Computed substitutions in a three-helix minibinder against a Marinobacter DUF2384 domain-containing protein

Target, DUF2384 domain-containing protein from Marinobacter (possibly one domain of it): MESNEGPAVPTDKAAVALKGFRHIMAQWGCLEAEQKQLLGLSQAEFDELTADKSAEMSGQVLERISYLMGIARALDTLYPSDDRAAERIRKPTTDQPFCGLSPLAFMLANPQDGPRLTRRYFDWKTQV
Starting minibinder, 76 residues: NKISKKELKELKKELKKFLKEEKKSSKDSLDSLDLKNMIYYFFKSNAKEGAYKLLKKLEKAIDEGKSVDDLIKILD

Backbone model:
């Protein structure tokens, strides 16, 4: 059983992070179940995080949101529109680490390491 | 859709609170790239055109290695 380890994120920092996360989820068209899974949270933890602006956020959740922001930002660099970026995150990709999964599907299947590995992949893609 | 003076003031206030927390949290401090991404998506989530000039100013300051205190001063 995975727990959200790390010191608690201050309230104002968590609020900014959550707002950005919600924006990216809307941009990618992610369902609530997918959003929860991307953060690696139980339903109870996710409900608590999203129910009120006073909700506490772990450093691990902040780290995952930071990876997602980096991925989204790299896609904005690579593609001319939000629609193209959202299509790309869902497109089956043969390259490692995805091995035929879309980047989104890969992250959903690997919430612990998937966001970090996906961020690394797209950071590498923006260097070309 | 242009941002109003009131909306810009509220946006600055919220971002200033965030930056003050970032300053206090040395061990949990975001690196410069993650800080840029956080600020970028904060502005993008507000979906107001007039805020874009402020975003560019903040991103430039981060690229130049300016401190969090300098970023807070930009919001003043």

The structures and binding effects reported here were all computed, not measured. Each mutant was compared with the working design, meaning the best-ranked design up to that point.

The target site was mostly helical, with a loop at Pro7 to Pro10. It mixed acidic residues (Asp12, Asp76, Asp82), basic residues (Lys13, Lys19, Arg73, Arg119) and less polar surface around Val16, Ala17, Ile24, Met69 and Ala72. In the starting model, the binder's helix 1 lay near the target's Asp12, Lys13, Val16 and Lys19. Its helix 2 supplied most of the contacts, centred on Tyr41, which touched the target's His23, Ile24, Met69, Ala72 and Arg73. Helix 3 contributed Glu59, which formed a salt bridge with the target's Arg73.

1. The first mutant combined Glu21→Thr on helix 1 with Glu59→Asp on helix 3. The predicted effect was negative, and the working design was unchanged. Glu21 had packed against the target's Pro10 and Asp12, with its negative charge close to that of Asp12. Thr21 kept the Pro10 contact and formed a hydrogen bond to Asp12, while Asp59 preserved the salt bridge with the target's Arg73. These contacts do not explain the loss, and the two substitutions were not separated.

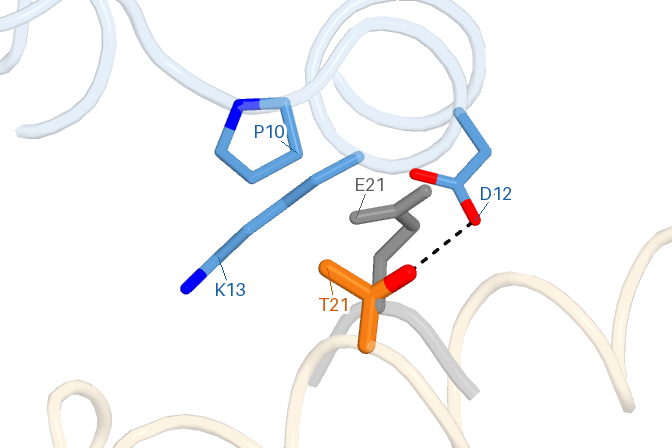
Glu21→Thr near the target's Pro10, Asp12 and Lys13, with the old side chain in gray, the new one in orange and target residues in blue. The close-ups each come from a single predicted structure, whose polar contacts are dashed; the description keeps to bonds found in a majority of the models.

2. Two aromatic residues of helix 2 were replaced together, Tyr40→Glu and Phe42→Trp. The predicted effect was strongly negative, so neither substitution was carried forward. Tyr40 had packed on the target's Arg73 and hydrogen-bonded to Asp76; Phe42 had packed on Val16 and Lys19. The mutant had no reliably predicted placement, so its new contacts could not be read. One likely contributor is that Glu40 would bring negative charge towards the acidic Asp76, but the share due to Trp42 is unknown.

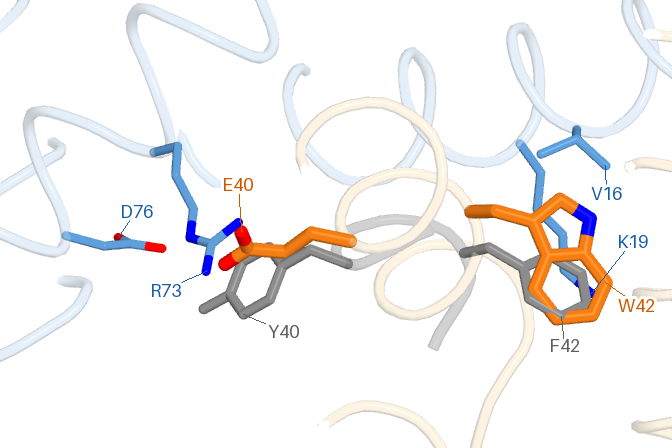
Tyr40→Glu and Phe42→Trp laid onto the earlier design's pose, with the target's Val16, Lys19, Arg73 and Asp76.

3. Asn37→Val, on helix 2, was tested alone. Its predicted effect was strongly negative, and the working design stood. Asn37 had packed on the target's Met69 and Arg73 and hydrogen-bonded to Arg73. Val37 still packed on both and also reached Gly70, but the hydrogen bond was gone. Contacts made by the binder's Glu14, Glu21 and Asp28 with the target's Lys19, Pro10 and Lys13 were lost as well. The probable reason is that Val, being nonpolar, could not replace the polar contact with Arg73.

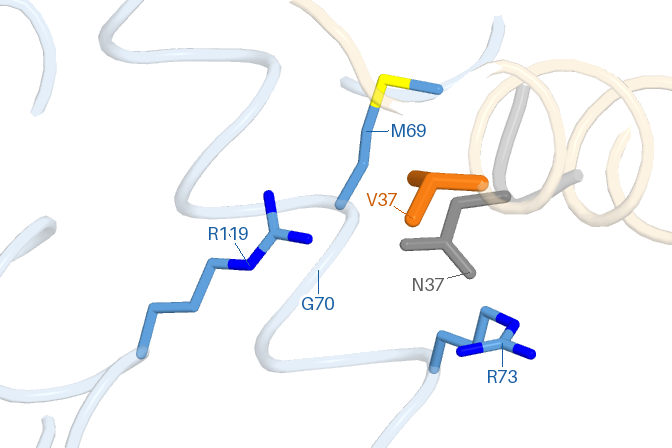
Asn37→Val beside the target's Met69, Gly70, Arg73 and Arg119.

4. Asp28→Leu, in the loop between helices 1 and 2, was paired with Lys44→His on helix 2. The predicted effect was strongly negative, and the working design was retained. Asp28 had made a hydrogen bond through its backbone to the target's Lys13. Lys44 had packed on the target's His23 and formed salt bridges with Asp76 and Asp82. With no dependable pose for the mutant, the replacement contacts are unknown. Weaker positive charge at position 44 may have contributed, since His is often neutral, but the pair does not show which substitution mattered more.

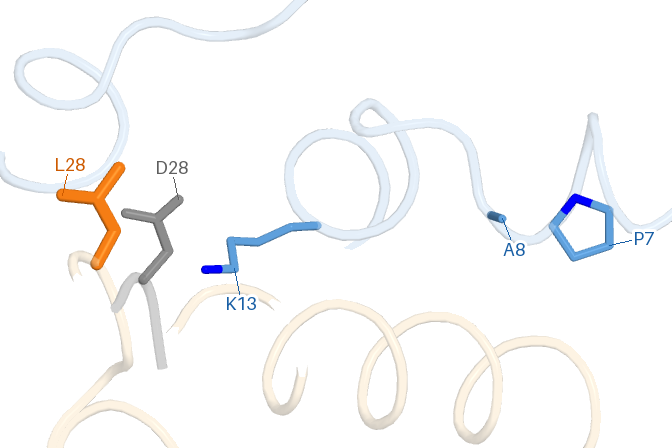
Asp28→Leu near the target's Pro7, Ala8 and Lys13.

5. The next mutant carried Phe18→Gly on helix 1. A strongly negative predicted effect followed, and Phe18 stayed in the working design. Its ring had packed on the target's Lys13 and Val16. Gly has no side chain with which to fill that space, which probably accounts for much of the loss; the modelled complex was itself too uncertain to show what took its place.

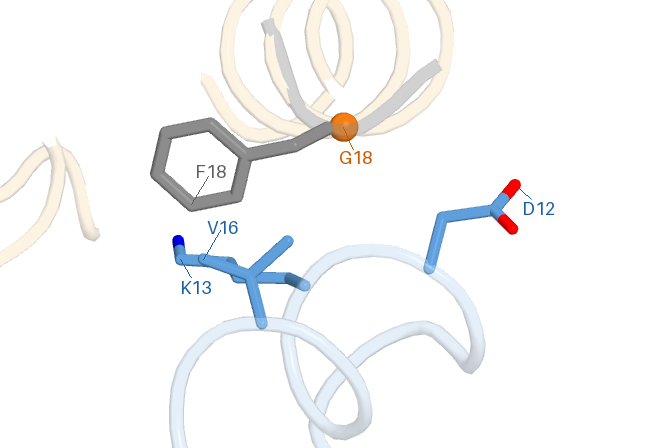
Phe18→Gly laid onto the earlier design's pose, with the target's Asp12, Lys13 and Val16.

6. Phe18→Lys was combined with Leu33→Lys, at the start of helix 2. Again the predicted effect was strongly negative, leaving the working design as it was. Phe18 had the packing role described above, whereas Leu33 had only marginal contact with the target's Arg119. No trustworthy pose emerged. Both new residues were positively charged and faced basic target residues, Lys13 and Arg119, so repulsion is a plausible cause, though the two contributions cannot be divided.

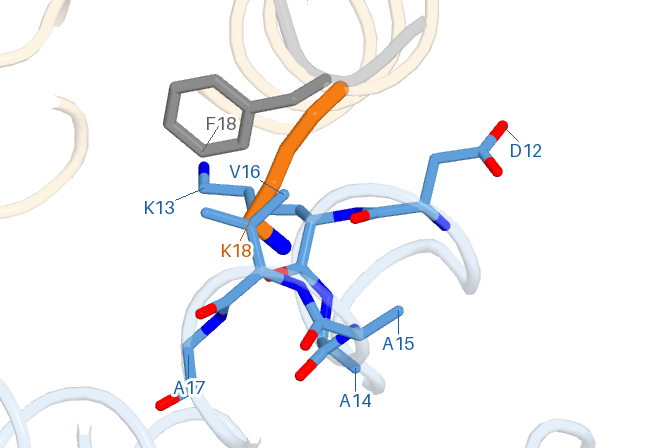
Phe18→Lys laid onto the earlier design's pose, with the target's Asp12, Lys13, Ala14, Ala15, Val16 and Ala17.

7. Asn37→Asp placed an acid at the helix 2 position tested earlier with Val. The predicted effect was strongly negative, and Asn37 was kept. Asn37 had both packed on and hydrogen-bonded to the target's Arg73. An acid near Arg73 might have been expected to suit the site, yet the binding mode was not predicted with confidence. The available contacts therefore do not explain the result.

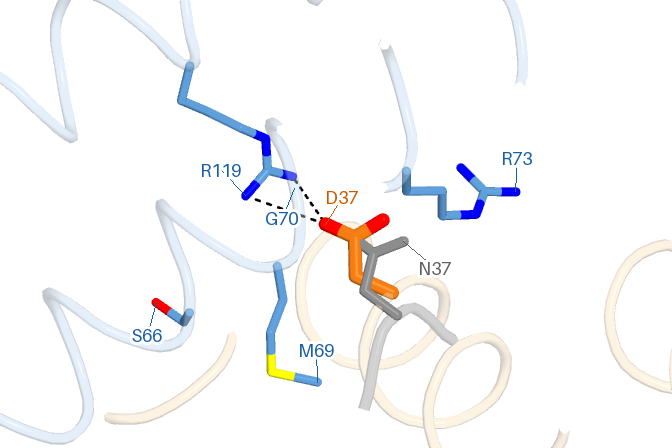
Asn37→Asp near the target's Ser66, Met69, Gly70, Arg73 and Arg119.

8. Leu30→Phe changed a loop residue just before helix 2. The predicted effect was neutral, and the working design remained in place. Leu30 had shown no steady contact with the target, while Phe30 packed on Lys13 and Leu62. The added contact evidently brought no clear predicted gain, perhaps because one nonpolar side chain had simply replaced another.

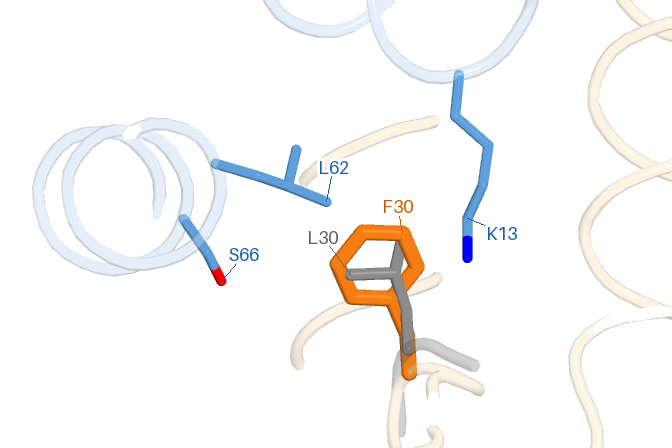
Leu30→Phe with the target's Lys13, Leu62 and Ser66.

9. Lys17→Ser on helix 1 was joined by Ser25→Asp in the loop that follows it. The predicted effect was positive, and both substitutions entered the working design. Residue 17 packed on the target's Asp12 before and after the change. Residue 25 had touched Lys13 only lightly; as Asp, it lay at the edge of both Pro10 and Lys13. The acid may have been favored by the nearby positive charge of Lys13, but the pair did not isolate its contribution.

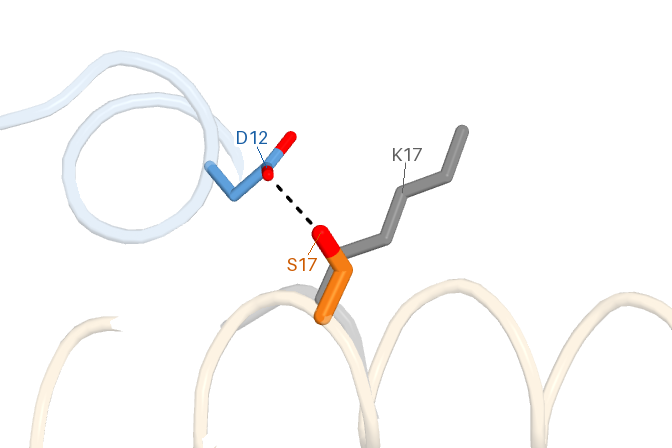
Lys17→Ser beside the target's Asp12.

10. Glu21→Ser was then made in this updated design. The predicted effect was positive, and Ser21 was carried forward. Glu21 had packed on the target's Pro10 and Asp12, and its side chain had hydrogen-bonded to the backbone of Asp12 and Lys13, but its charge also lay close to that of Asp12. Ser21 made only slight contact with these residues, while the binder's Asp25 now packed on Pro10. Relief of the charge repulsion is the likeliest reason. Thr21 had also removed that charge in the first mutant, but there it came with Asp59 and in a different background.

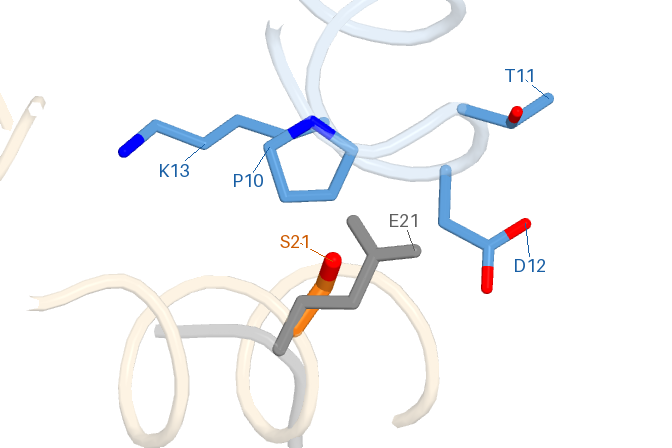
Glu21→Ser near the target's Pro10, Thr11, Asp12 and Lys13.

11. Ser17→Lys restored the starting residue at position 17. The predicted effect was neutral, so the working design kept Ser17. Ser17 had packed on and hydrogen-bonded to the target's Asp12; Lys17 retained the packing without the hydrogen bond. Lys could offer Asp12 a favorable charge instead, which may have offset the lost bond. In this background, the choice between Ser and Lys appeared to matter little.

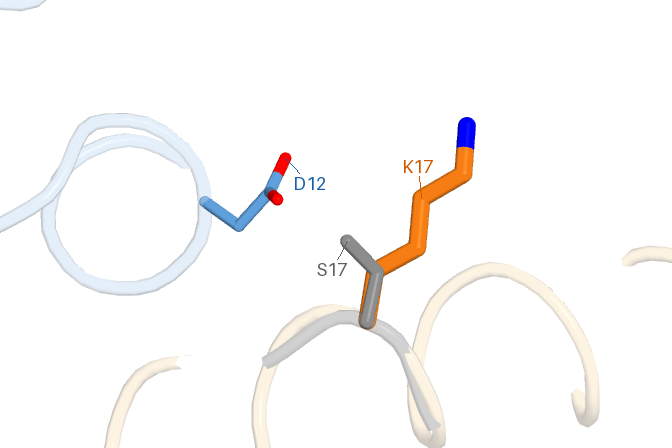
Ser17→Lys beside the target's Asp12.

12. Asp28→Asn in the loop and Met38→His on helix 2 were introduced together. The predicted effect was positive, and both joined the working design. Residue 28 kept its backbone hydrogen bond to the target's Lys13, and the Asn side chain added one to the backbone of Pro7. Met38 had packed on Val16, Ala17 and Met69; His38 kept the last two and hydrogen-bonded to Ser66. The new polar contacts probably helped, although the gain cannot be assigned to either substitution.

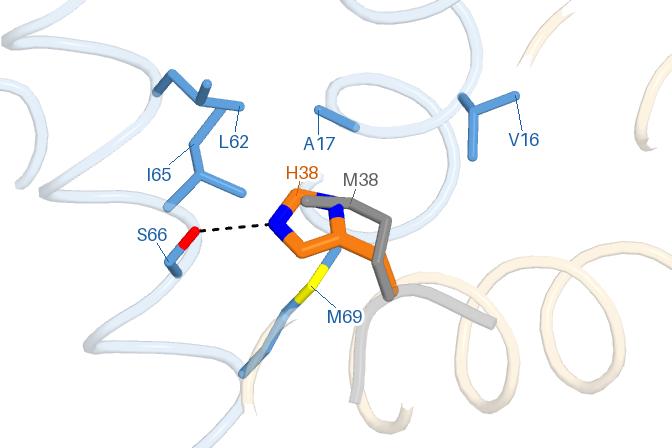
Met38→His among the target's Val16, Ala17, Leu62, Ile65, Ser66 and Met69.

13. Leu30→Phe returned, this time with Leu33→Phe. The predicted effect was neutral, and both Leu residues were retained. Leu30 already packed on the target's Lys13 and Leu62 in this background, and Phe30 did the same. Residue 33 remained at the margin of Arg119. Exchanging one nonpolar side chain for another thus left the main contacts almost unchanged, consistent with the result.

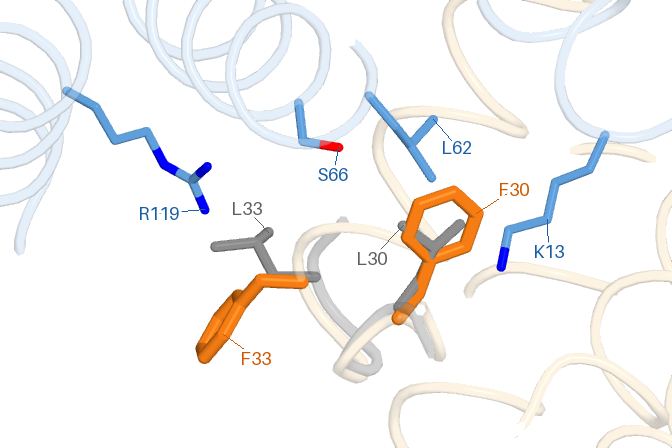
Leu30→Phe and Leu33→Phe with the target's Lys13, Leu62, Ser66 and Arg119.

14. Lys44→Glu reversed the charge at a helix 2 position. The predicted effect was strongly negative, and Lys44 was kept. Lys44 had packed on the target's His23 and formed salt bridges with Asp76 and Asp82. Glu44 lost all of these and sat close to Asp76 with the same charge, so repulsion is the probable reason. The binder's Tyr40 also lost its hydrogen bond to Asp76.

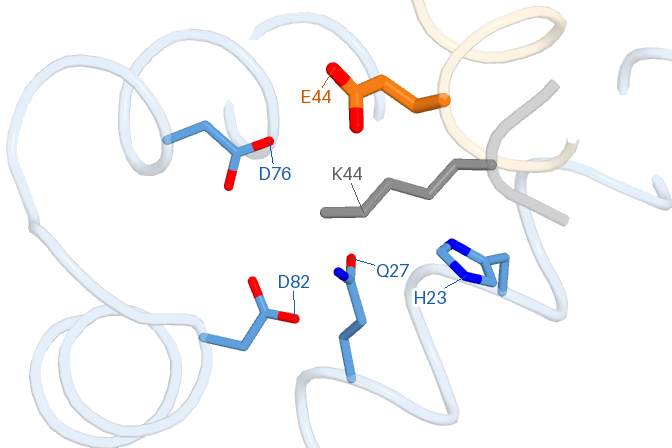
Lys44→Glu near the target's His23, Gln27, Asp76 and Asp82.

15. Lys36→Glu and Lys44→Asn, both on helix 2, were combined. The predicted effect was negative, and neither was adopted. Lys36 had only grazed the target's Arg73, whereas Glu36 formed a salt bridge with it. Asn44 still packed on His23 but lost both salt bridges, as expected for an uncharged side chain. That loss may have outweighed the gain at position 36, though the pair leaves this unproven.

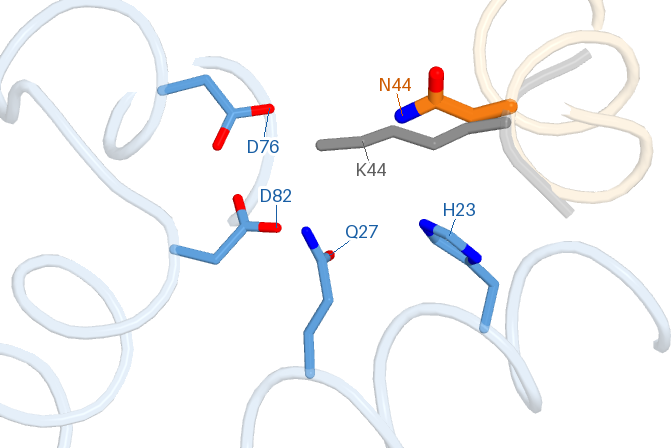
Lys44→Asn near the target's His23, Gln27, Asp76 and Asp82.

16. Glu22→Phe was made on helix 1. The predicted effect was negative, and Glu22 remained. Glu22 had formed a salt bridge with the target's Lys13; Phe22 packed on the same residue instead. The likely reason is that an uncharged ring could not replace the charge pairing.

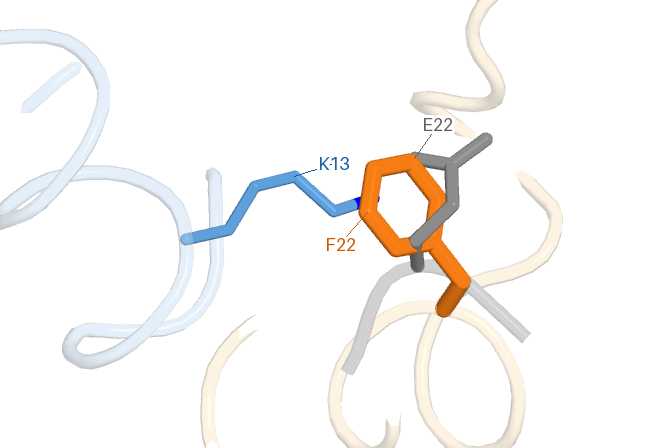
Glu22→Phe beside the target's Lys13.

The overall best was therefore the working design reached with Asn28 and His38. It differed from the start by Lys17→Ser, Glu21→Ser, Ser25→Asp, Asp28→Asn and Met38→His, and their combined predicted effect was strongly positive.

Final design: NKISKKELKELKKELKSFLKSEKKDSKNSLDSLDLKNHIYYFFKSNAKEGAYKLLKKLEKAIDEGKSVDDLIKILD

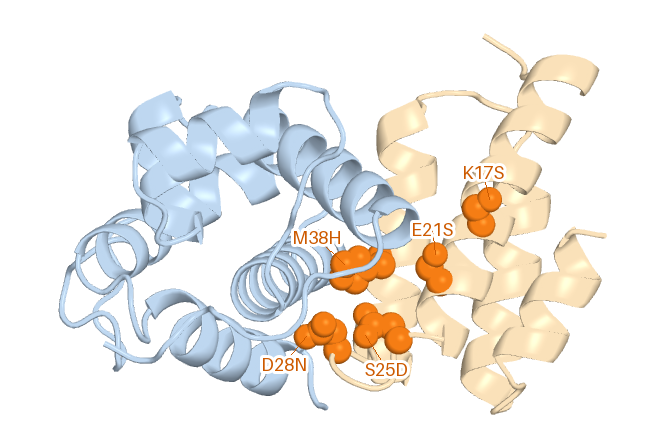
The whole final complex, with the target in pale blue, the binder in pale orange and the side chains that differ from the start as orange spheres.

Taken together, the predictions favored a binder that matched the target's charges and kept its key aromatic and polar contacts. Position 44 called for a positive side chain facing Asp76 and Asp82: Glu was strongly unfavorable alone, and His and Asn appeared only in unfavorable pairs. Position 22 favored an acid for Lys13. Position 37 favored Asn beside Arg73, since both Val and Asp failed, the latter without a clear explanation. Position 18 favored a large aromatic side chain against Lys13 and Val16. Tyr40 and Phe42 also appeared worth keeping, but were tested only together.

Near Asp12, small, uncharged Ser was favored over Glu at position 21, while position 17 tolerated Ser or Lys. Position 30 accepted Leu or Phe. Asp25, Asn28 and His38 all belonged to favorable pairs, so their individual value remains uncertain. Tyr41 made the broadest contacts but was never varied. The clearest things to avoid were negative charge facing Asp76, loss of the ring at position 18 and replacement of Asn37.